# Designing a minibinder for a Qipengyuania pilus assembly protein

The target was a pilus assembly protein from Qipengyuania.

Target sequence: MISRIAKRLASETRGNATLELAFATPILLTMALASVDATMGFMHRMKMQQYAQVGADYVFAKMESVPLDPVIKAEMVLATGLPANKITVTSWIECDSSKANQTLGICNKPTAVVTKFVKIEVKDTYTPILNIPGYANYVKSFDYTGHVTVQTQ

Starting binder: DEIEILKSTLEIAEEALPQLQNLQENNPGQRPIYQIFIEIFEELIELLEEAIEAAEAAEAEAAQ

Modelled complex:
């Protein structure tokens, strides 16, 4: 398809063809590179969310005896291949739907309804893969975070 | 200098294409997406090569 367009341009643009192509082709290249980077950024964002879901699925499989936060993190390192410093597992309790009114992780009121949560966060930096001089300075690294919160009680 | 601009653009496009091919091999689940980009860059390179050839031929005729 594009080759037929190029053939038409060559036959119709004899007078100023070099000037038109010299102007148009860098614009086309820039648009193509921007499209690649946008697509890669989108896929990276989706991948971080998928990694967070891996951790959530592990917790769901272990609901009868929820592992400690470091165990969950270690399993995610094995399953995703990400370094441990990019994975954050946090757990807490709520007393009558509030984080307040507790001492050392135990609700102060013995009749309080206790709910437990595990939050899994995965953070990674997207770095542009196309390493082209001049273009790389335009597209900077971004941090993407996937997260899931699971109620375990 | 239009020919120099075209050649610089071609060099960038030729540098990008193997990076796209490596991305395709490393991401087989997304192969159709990378194939689209690979085909776009292949046709852009062909266009640039034809444009440079035509420009050099025109310059050579003007120099006679």

Every structure and every effect on binding described here came from a computational prediction, and none was measured.

## The binder's second helix

The first mutant, F37Y, left predicted affinity about the same. In the binder's second helix, F37 lay against the target's S35, V36 and T39. Tyrosine kept that packing and added hydrogen bonds to S35 and T39, while the binder's A16 gained contact with target L130. New hydrogen bonds often do little more than replace those made to water, which may explain the tie. The starting design remained the incumbent, the best so far and the basis for the next mutant.

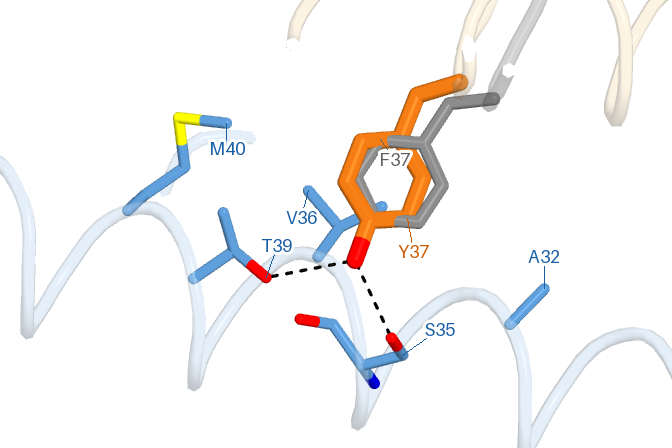
F37Y beside target S35, V36 and T39, with the old side chain in gray, the new one in orange and target residues in blue. The close-ups each come from a single predicted structure, whose polar contacts are dashed; the description keeps to bonds found in a majority of the models.

E43R, farther along the same helix, lowered predicted affinity. The binder's E43 had formed a hydrogen bond with the backbone of target I2, and with arginine the model could not place the binder reliably. A carboxylate can accept a bond from the free backbone amides at the start of a helix, whereas arginine is a donor, so the swap plausibly removed an anchor. E43 stayed.

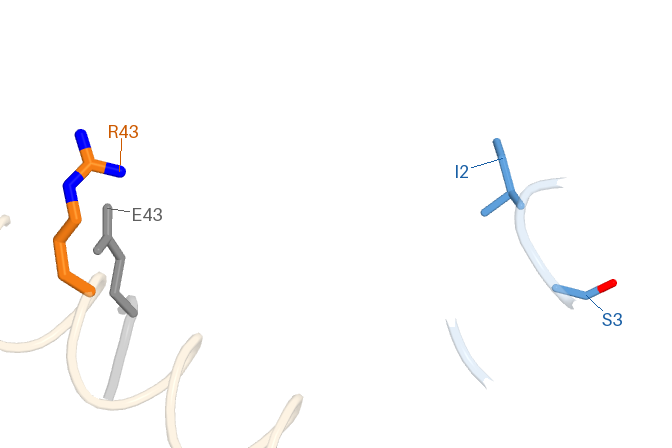
E43R near the target's I2 and S3.

## The two ends of the binder's first helix

With L23E, predicted affinity increased greatly. Near the end of the binder's first helix, L23 had rested on I129 in a target loop. Glutamate did too, and the binder's Q19 gained packing against target N131. Its methylene groups may have covered I129 while its charged tip faced water, but such modest contact changes do not fully explain the gain. This mutant became the incumbent.

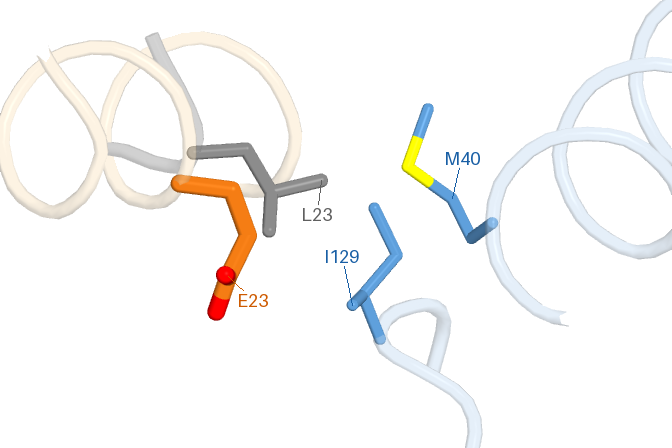
L23E with target M40 and I129.

At the other end of that helix, L6V was far inferior by the score. L6 had fitted against L21 and A22 on a target helix, and the valine mutant had no dependable binding pose. Valine is shorter and less comfortable in a helix, so it may have both fallen short of this patch and weakened the binder's fold. Leucine was retained.

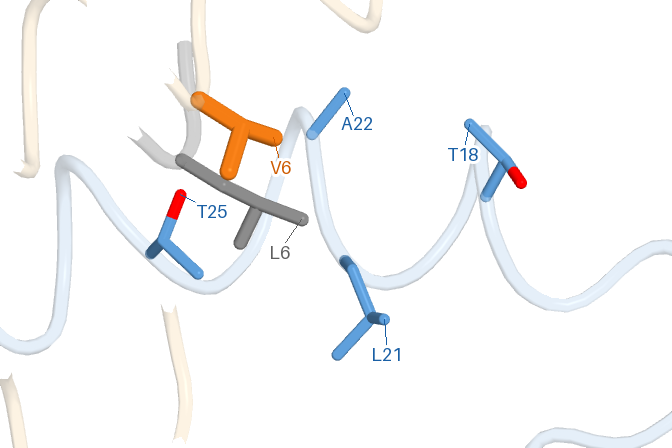
L6V opposite target T18, L21, A22 and T25.

Shortening the new glutamate, in E23D, sharply decreased predicted affinity. E23 had reached target I129, but with aspartate the binder's position became uncertain. Negative charge alone was evidently insufficient. Both aspartate and the original leucine branch closer to the backbone than glutamate, suggesting that its longer unbranched stem mattered. The incumbent kept E23.

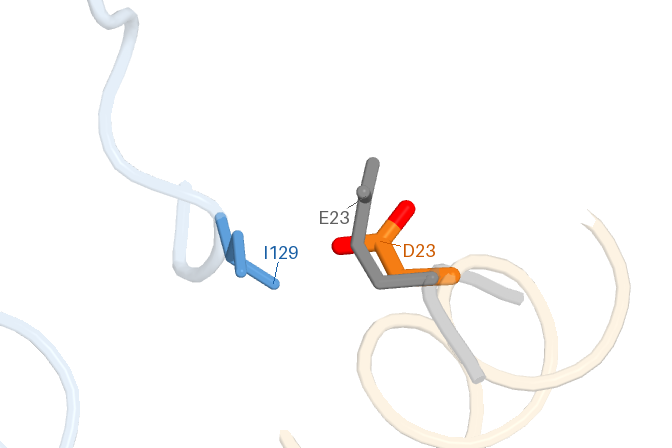
E23D next to target I129.

## The central face and the target's loop

A13E gave a much lower predicted affinity. In the middle of the binder's first helix, A13 had only grazed target L29, and the glutamate mutant yielded no trustworthy complex. The likely problem was a larger, charged group pushed toward a hydrophobic surface with little access to water. The mutation was discarded.

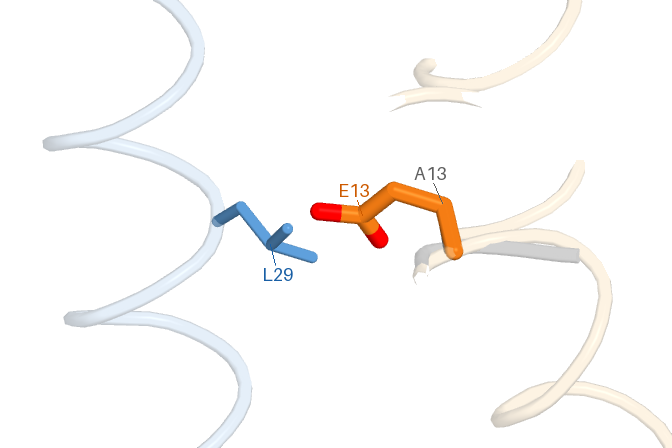
A13E near target L29, with the mutant laid onto the earlier design's pose.

One helical turn along, A16L was expected to hurt binding badly. The binder's A16 had made glancing contact with target L33, L130 and I132. Leucine matched those neighbors chemically, yet the model no longer settled on a clear arrangement. There may simply have been too little room, and alanine stayed.

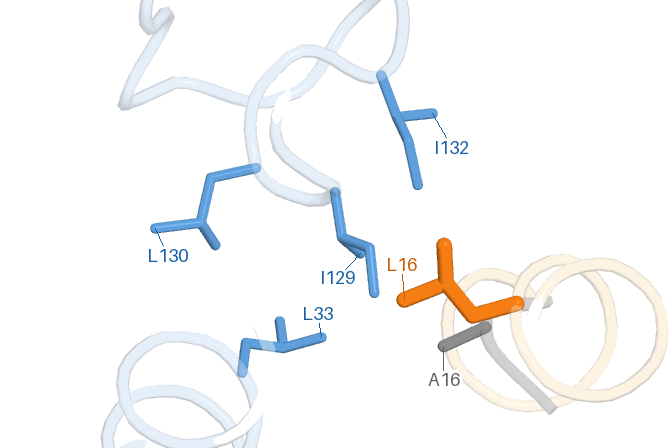
A16L among target L33, I129, L130 and I132.

Back on the second helix, F37L also reduced predicted affinity steeply. In the incumbent, F37 spread across target S35, V36, T39 and M40, whereas leucine left the docking unresolved. Since tyrosine had been tolerated, the site probably favored a broad, flat ring over a smaller branched chain. F37 was kept.

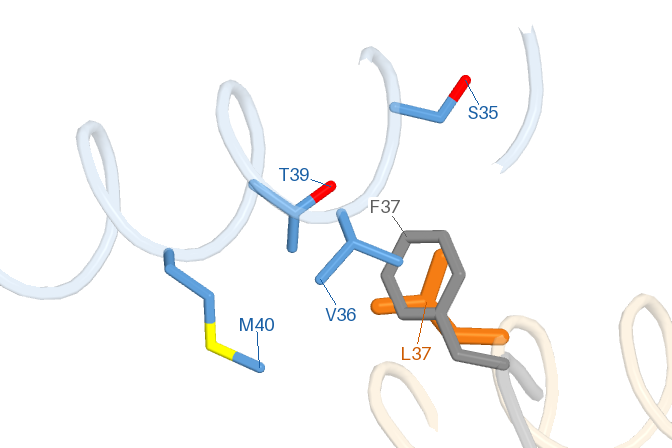
F37L facing target S35, V36, T39 and M40.

A16V was inferior by the score, though less severely than A16L. Valine turned the light contacts of the binder's alanine into full packing against target L33, L130 and I132, so closer contact did not mean a better prediction. The decline from alanine through valine to leucine suggested a tight space where extra bulk disturbed the surrounding fit. A16 again stayed.

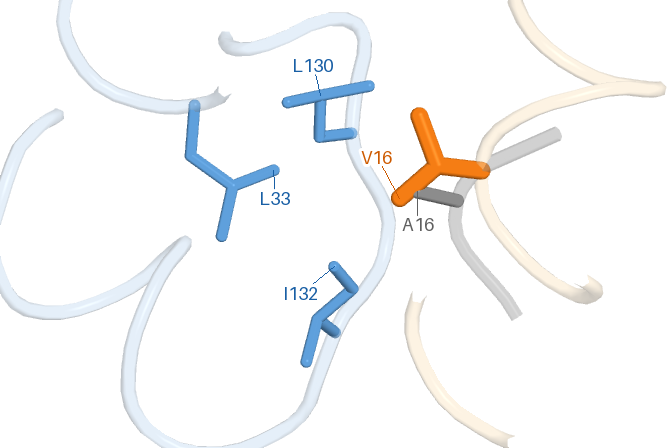
A16V with target L33, L130 and I132.

Predicted affinity was far lower for Q19K. The binder's Q19 had packed on target L130 and N131 and formed a hydrogen bond to the N131 backbone. Lysine preserved a bond to that backbone but packed on I129 instead. The binder's E23 lost I129, its L20 picked that residue up, and its I12 met target Y135. Keeping a hydrogen bond was apparently not enough when the fit along the loop changed, and Q19 was retained.

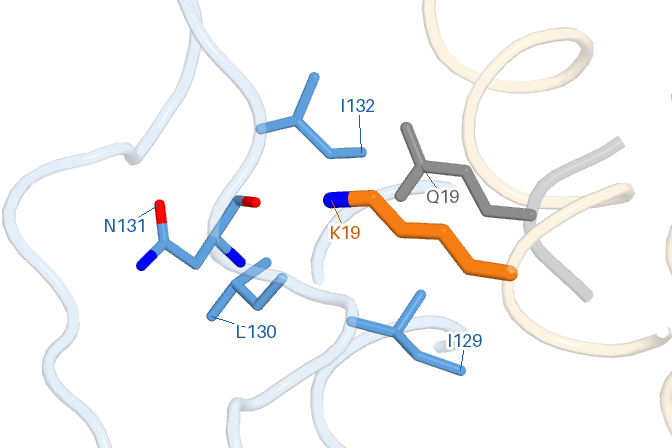
Q19K against the target loop from I129 to I132.

## The binder's N-terminus

I5W caused a large drop in predicted affinity. The binder's I5 had sat on target A22, while tryptophan lay against F23. Elsewhere, the binder's T9 gained target P26, and A51 replaced L47 against target L21. The bulky ring may have nudged the binder out of its preferred alignment along the target helix. Isoleucine stayed.

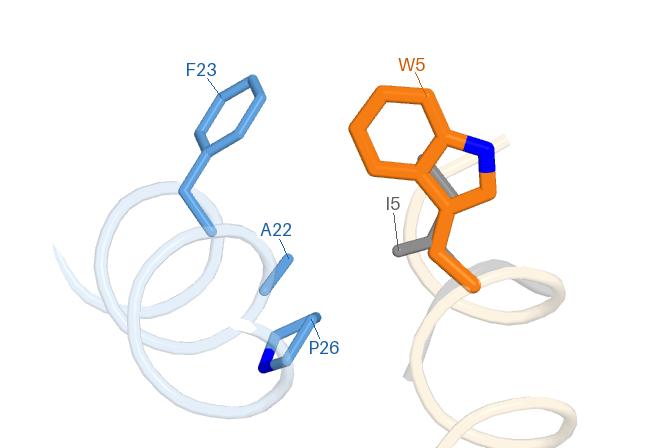
I5W near target A22, F23 and P26.

E2L was likewise expected to hurt considerably. The binder's E2 had packed against target L19 and A22, but leucine went to F23, and the binder's L47 took over from T9 against target T25. Both N-terminal mutants had thus traded A22 for F23, hinting that added hydrophobic surface here favored a poorer alignment. The incumbent was unchanged.

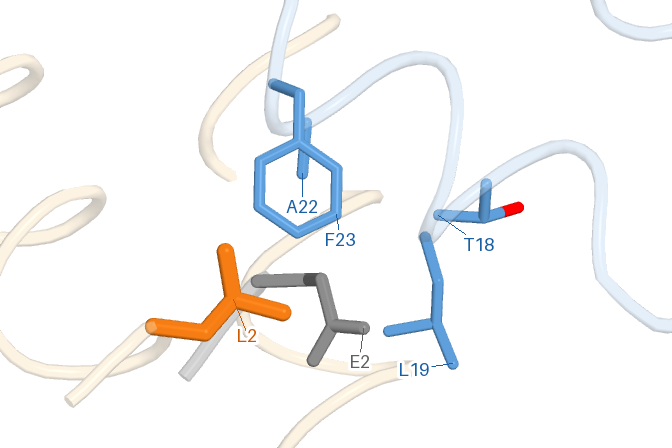
E2L with target T18, L19, A22 and F23.

## Around the target's M40, N131 and L29

Y34L raised predicted affinity. Early in the binder's second helix, Y34 had leaned on target M40, and leucine kept that contact. The neighboring I33 now packed against target T39 and M40, while F37 let go of M40. The smaller side chain may have allowed this end of the helix to settle more snugly. The mutant, carrying L23E/Y34L, became the incumbent.

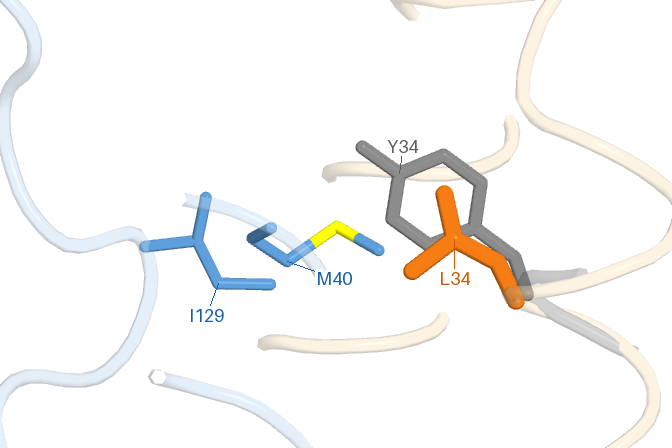
Y34L beside target M40 and I129.

For Q19M, predicted affinity fell a long way. The binder's glutamine had both packed on target N131 and bonded to its backbone, and methionine gave up these contacts for I132. The binder's I12 again met target Y135, and E50 formed a salt bridge with target K7, without rescuing the mutant. Lysine and methionine had both lost the packing on N131, suggesting that glutamine's shape and neutral amide together suited this loop. Q19 stayed.

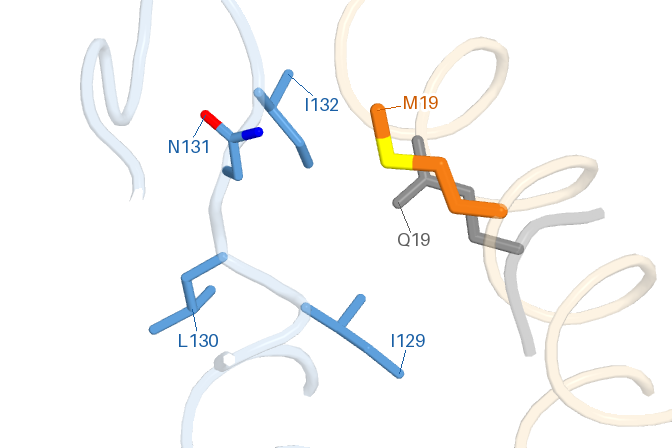
Q19M alongside target I129, L130, N131 and I132.

F41H was much inferior by the score. In the middle of the binder's second helix, F41 had covered target L29, A32 and L33. Histidine produced no convincing pose. Its smaller, polar ring was probably a poor substitute on a hydrophobic patch with no obvious partners for its nitrogens. Phenylalanine was retained.

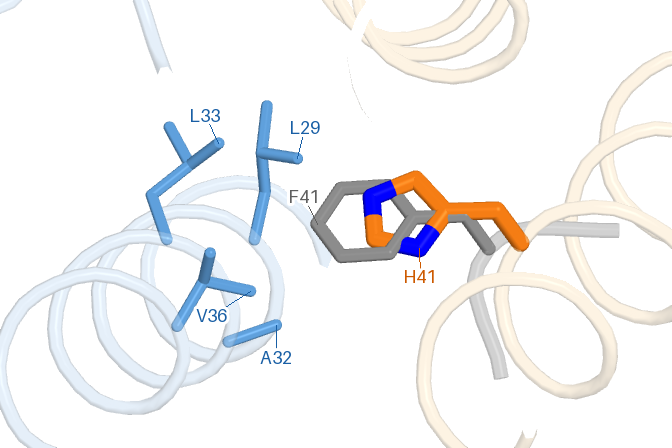
F41H near target L29, A32, L33 and V36, with the mutant laid onto the earlier design's pose.

## The binder's C-terminal stretch

A58E made no real difference to predicted affinity. The binder's A58 had packed against target R14, and glutamate did the same without forming a salt bridge, despite the opposite charges. The binder's E2 lost contact with target T18, and L47 with target A6. This peripheral site was probably exposed enough to accept either residue, and the incumbent stood.

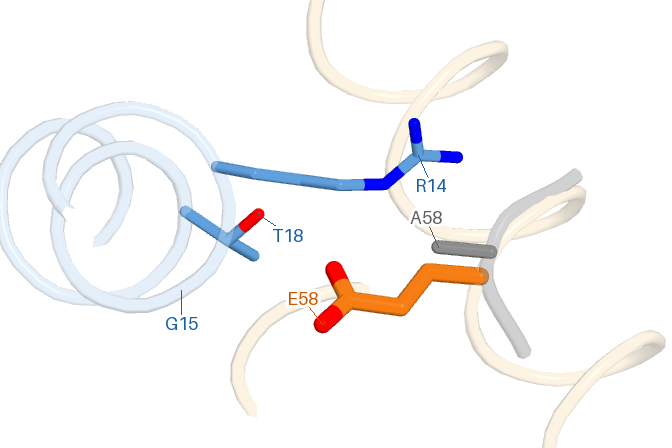
A58E with target R14, G15 and T18.

Predicted affinity also held about level with L47A. The binder's L47 had packed on target I2 and A6, while alanine made no consistent contact. L47 had changed partners across several mutants, so it may have contributed little despite appearing well placed. With no gain, the mutation was not carried forward.

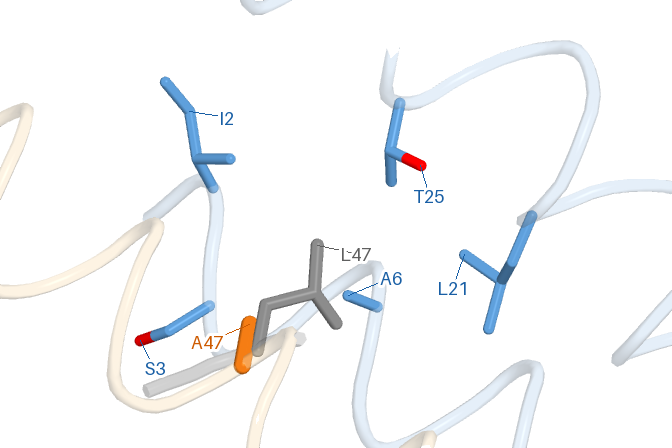
L47A opposite target I2, S3, A6, L21 and T25.

E50N scored about even with the incumbent. The binder's E50 had only brushed target S3 and K7. Asparagine had no lasting contact, and the binder's L47 lost target A6. A charge merely sitting near a lysine apparently added little, and E50 was left in place.

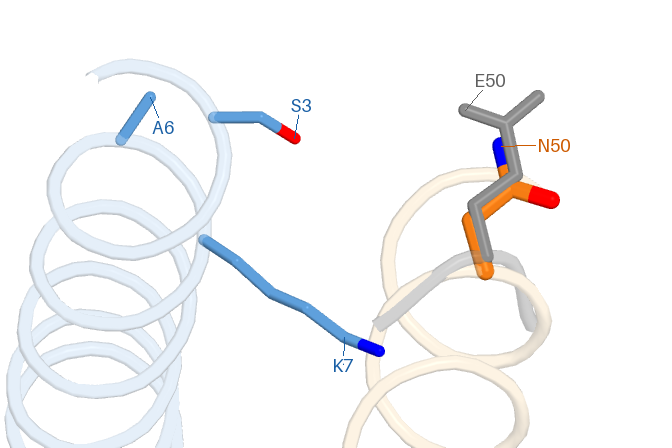
E50N near target S3, A6 and K7.

## The whole interface

The best design overall was L23E/Y34L, with a confidently modelled interface and a far higher predicted affinity than the starting binder.

Final binder: DEIEILKSTLEIAEEALPQLQNEQENNPGQRPILQIFIEIFEELIELLEEAIEAAEAAEAEAAQ

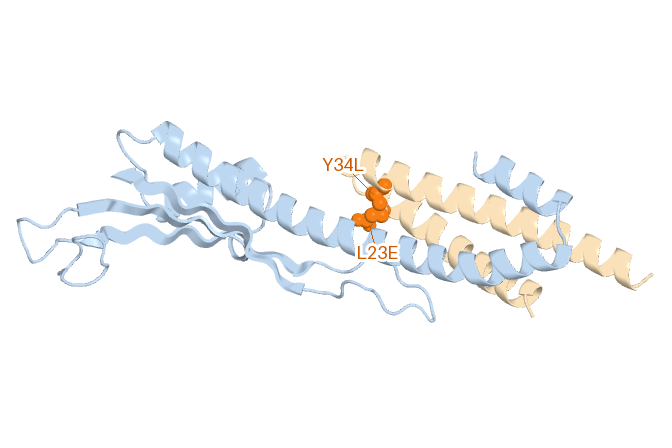
The final complex, with the target in pale blue, the binder in pale orange and the changed side chains, E23 and L34, as orange spheres.

The predictions favored a binder that covered the target's largely hydrophobic helical face from L21 to M43 with well-fitted side chains. That meant leucine at binder position 6 against L21 and A22, a nonpolar ring at 41 over L29, A32 and L33, and phenylalanine or tyrosine at 37 across S35, V36 and T39. Beside target M40, leucine at 34 was preferred to tyrosine, with the binder's I33 sharing the surface.

At the target's loop, the predictions favored particular polar residues: glutamine at binder position 19 for N131, and glutamate at 23 for I129. Glutamate was also preferred to arginine at 43, near the target's N-terminus. Binder positions 47, 50 and 58 tolerated the changes tried.

The predictions argued against enlarging the binder's A16, placing glutamate at 13 or histidine at 41, and shrinking the side chains at 6, 23 or 37. They also disfavored leucine at 2 and tryptophan at 5, each of which traded target A22 for F23. On this target, they favored preserving the fit along the helix and loop over simply adding hydrophobic bulk.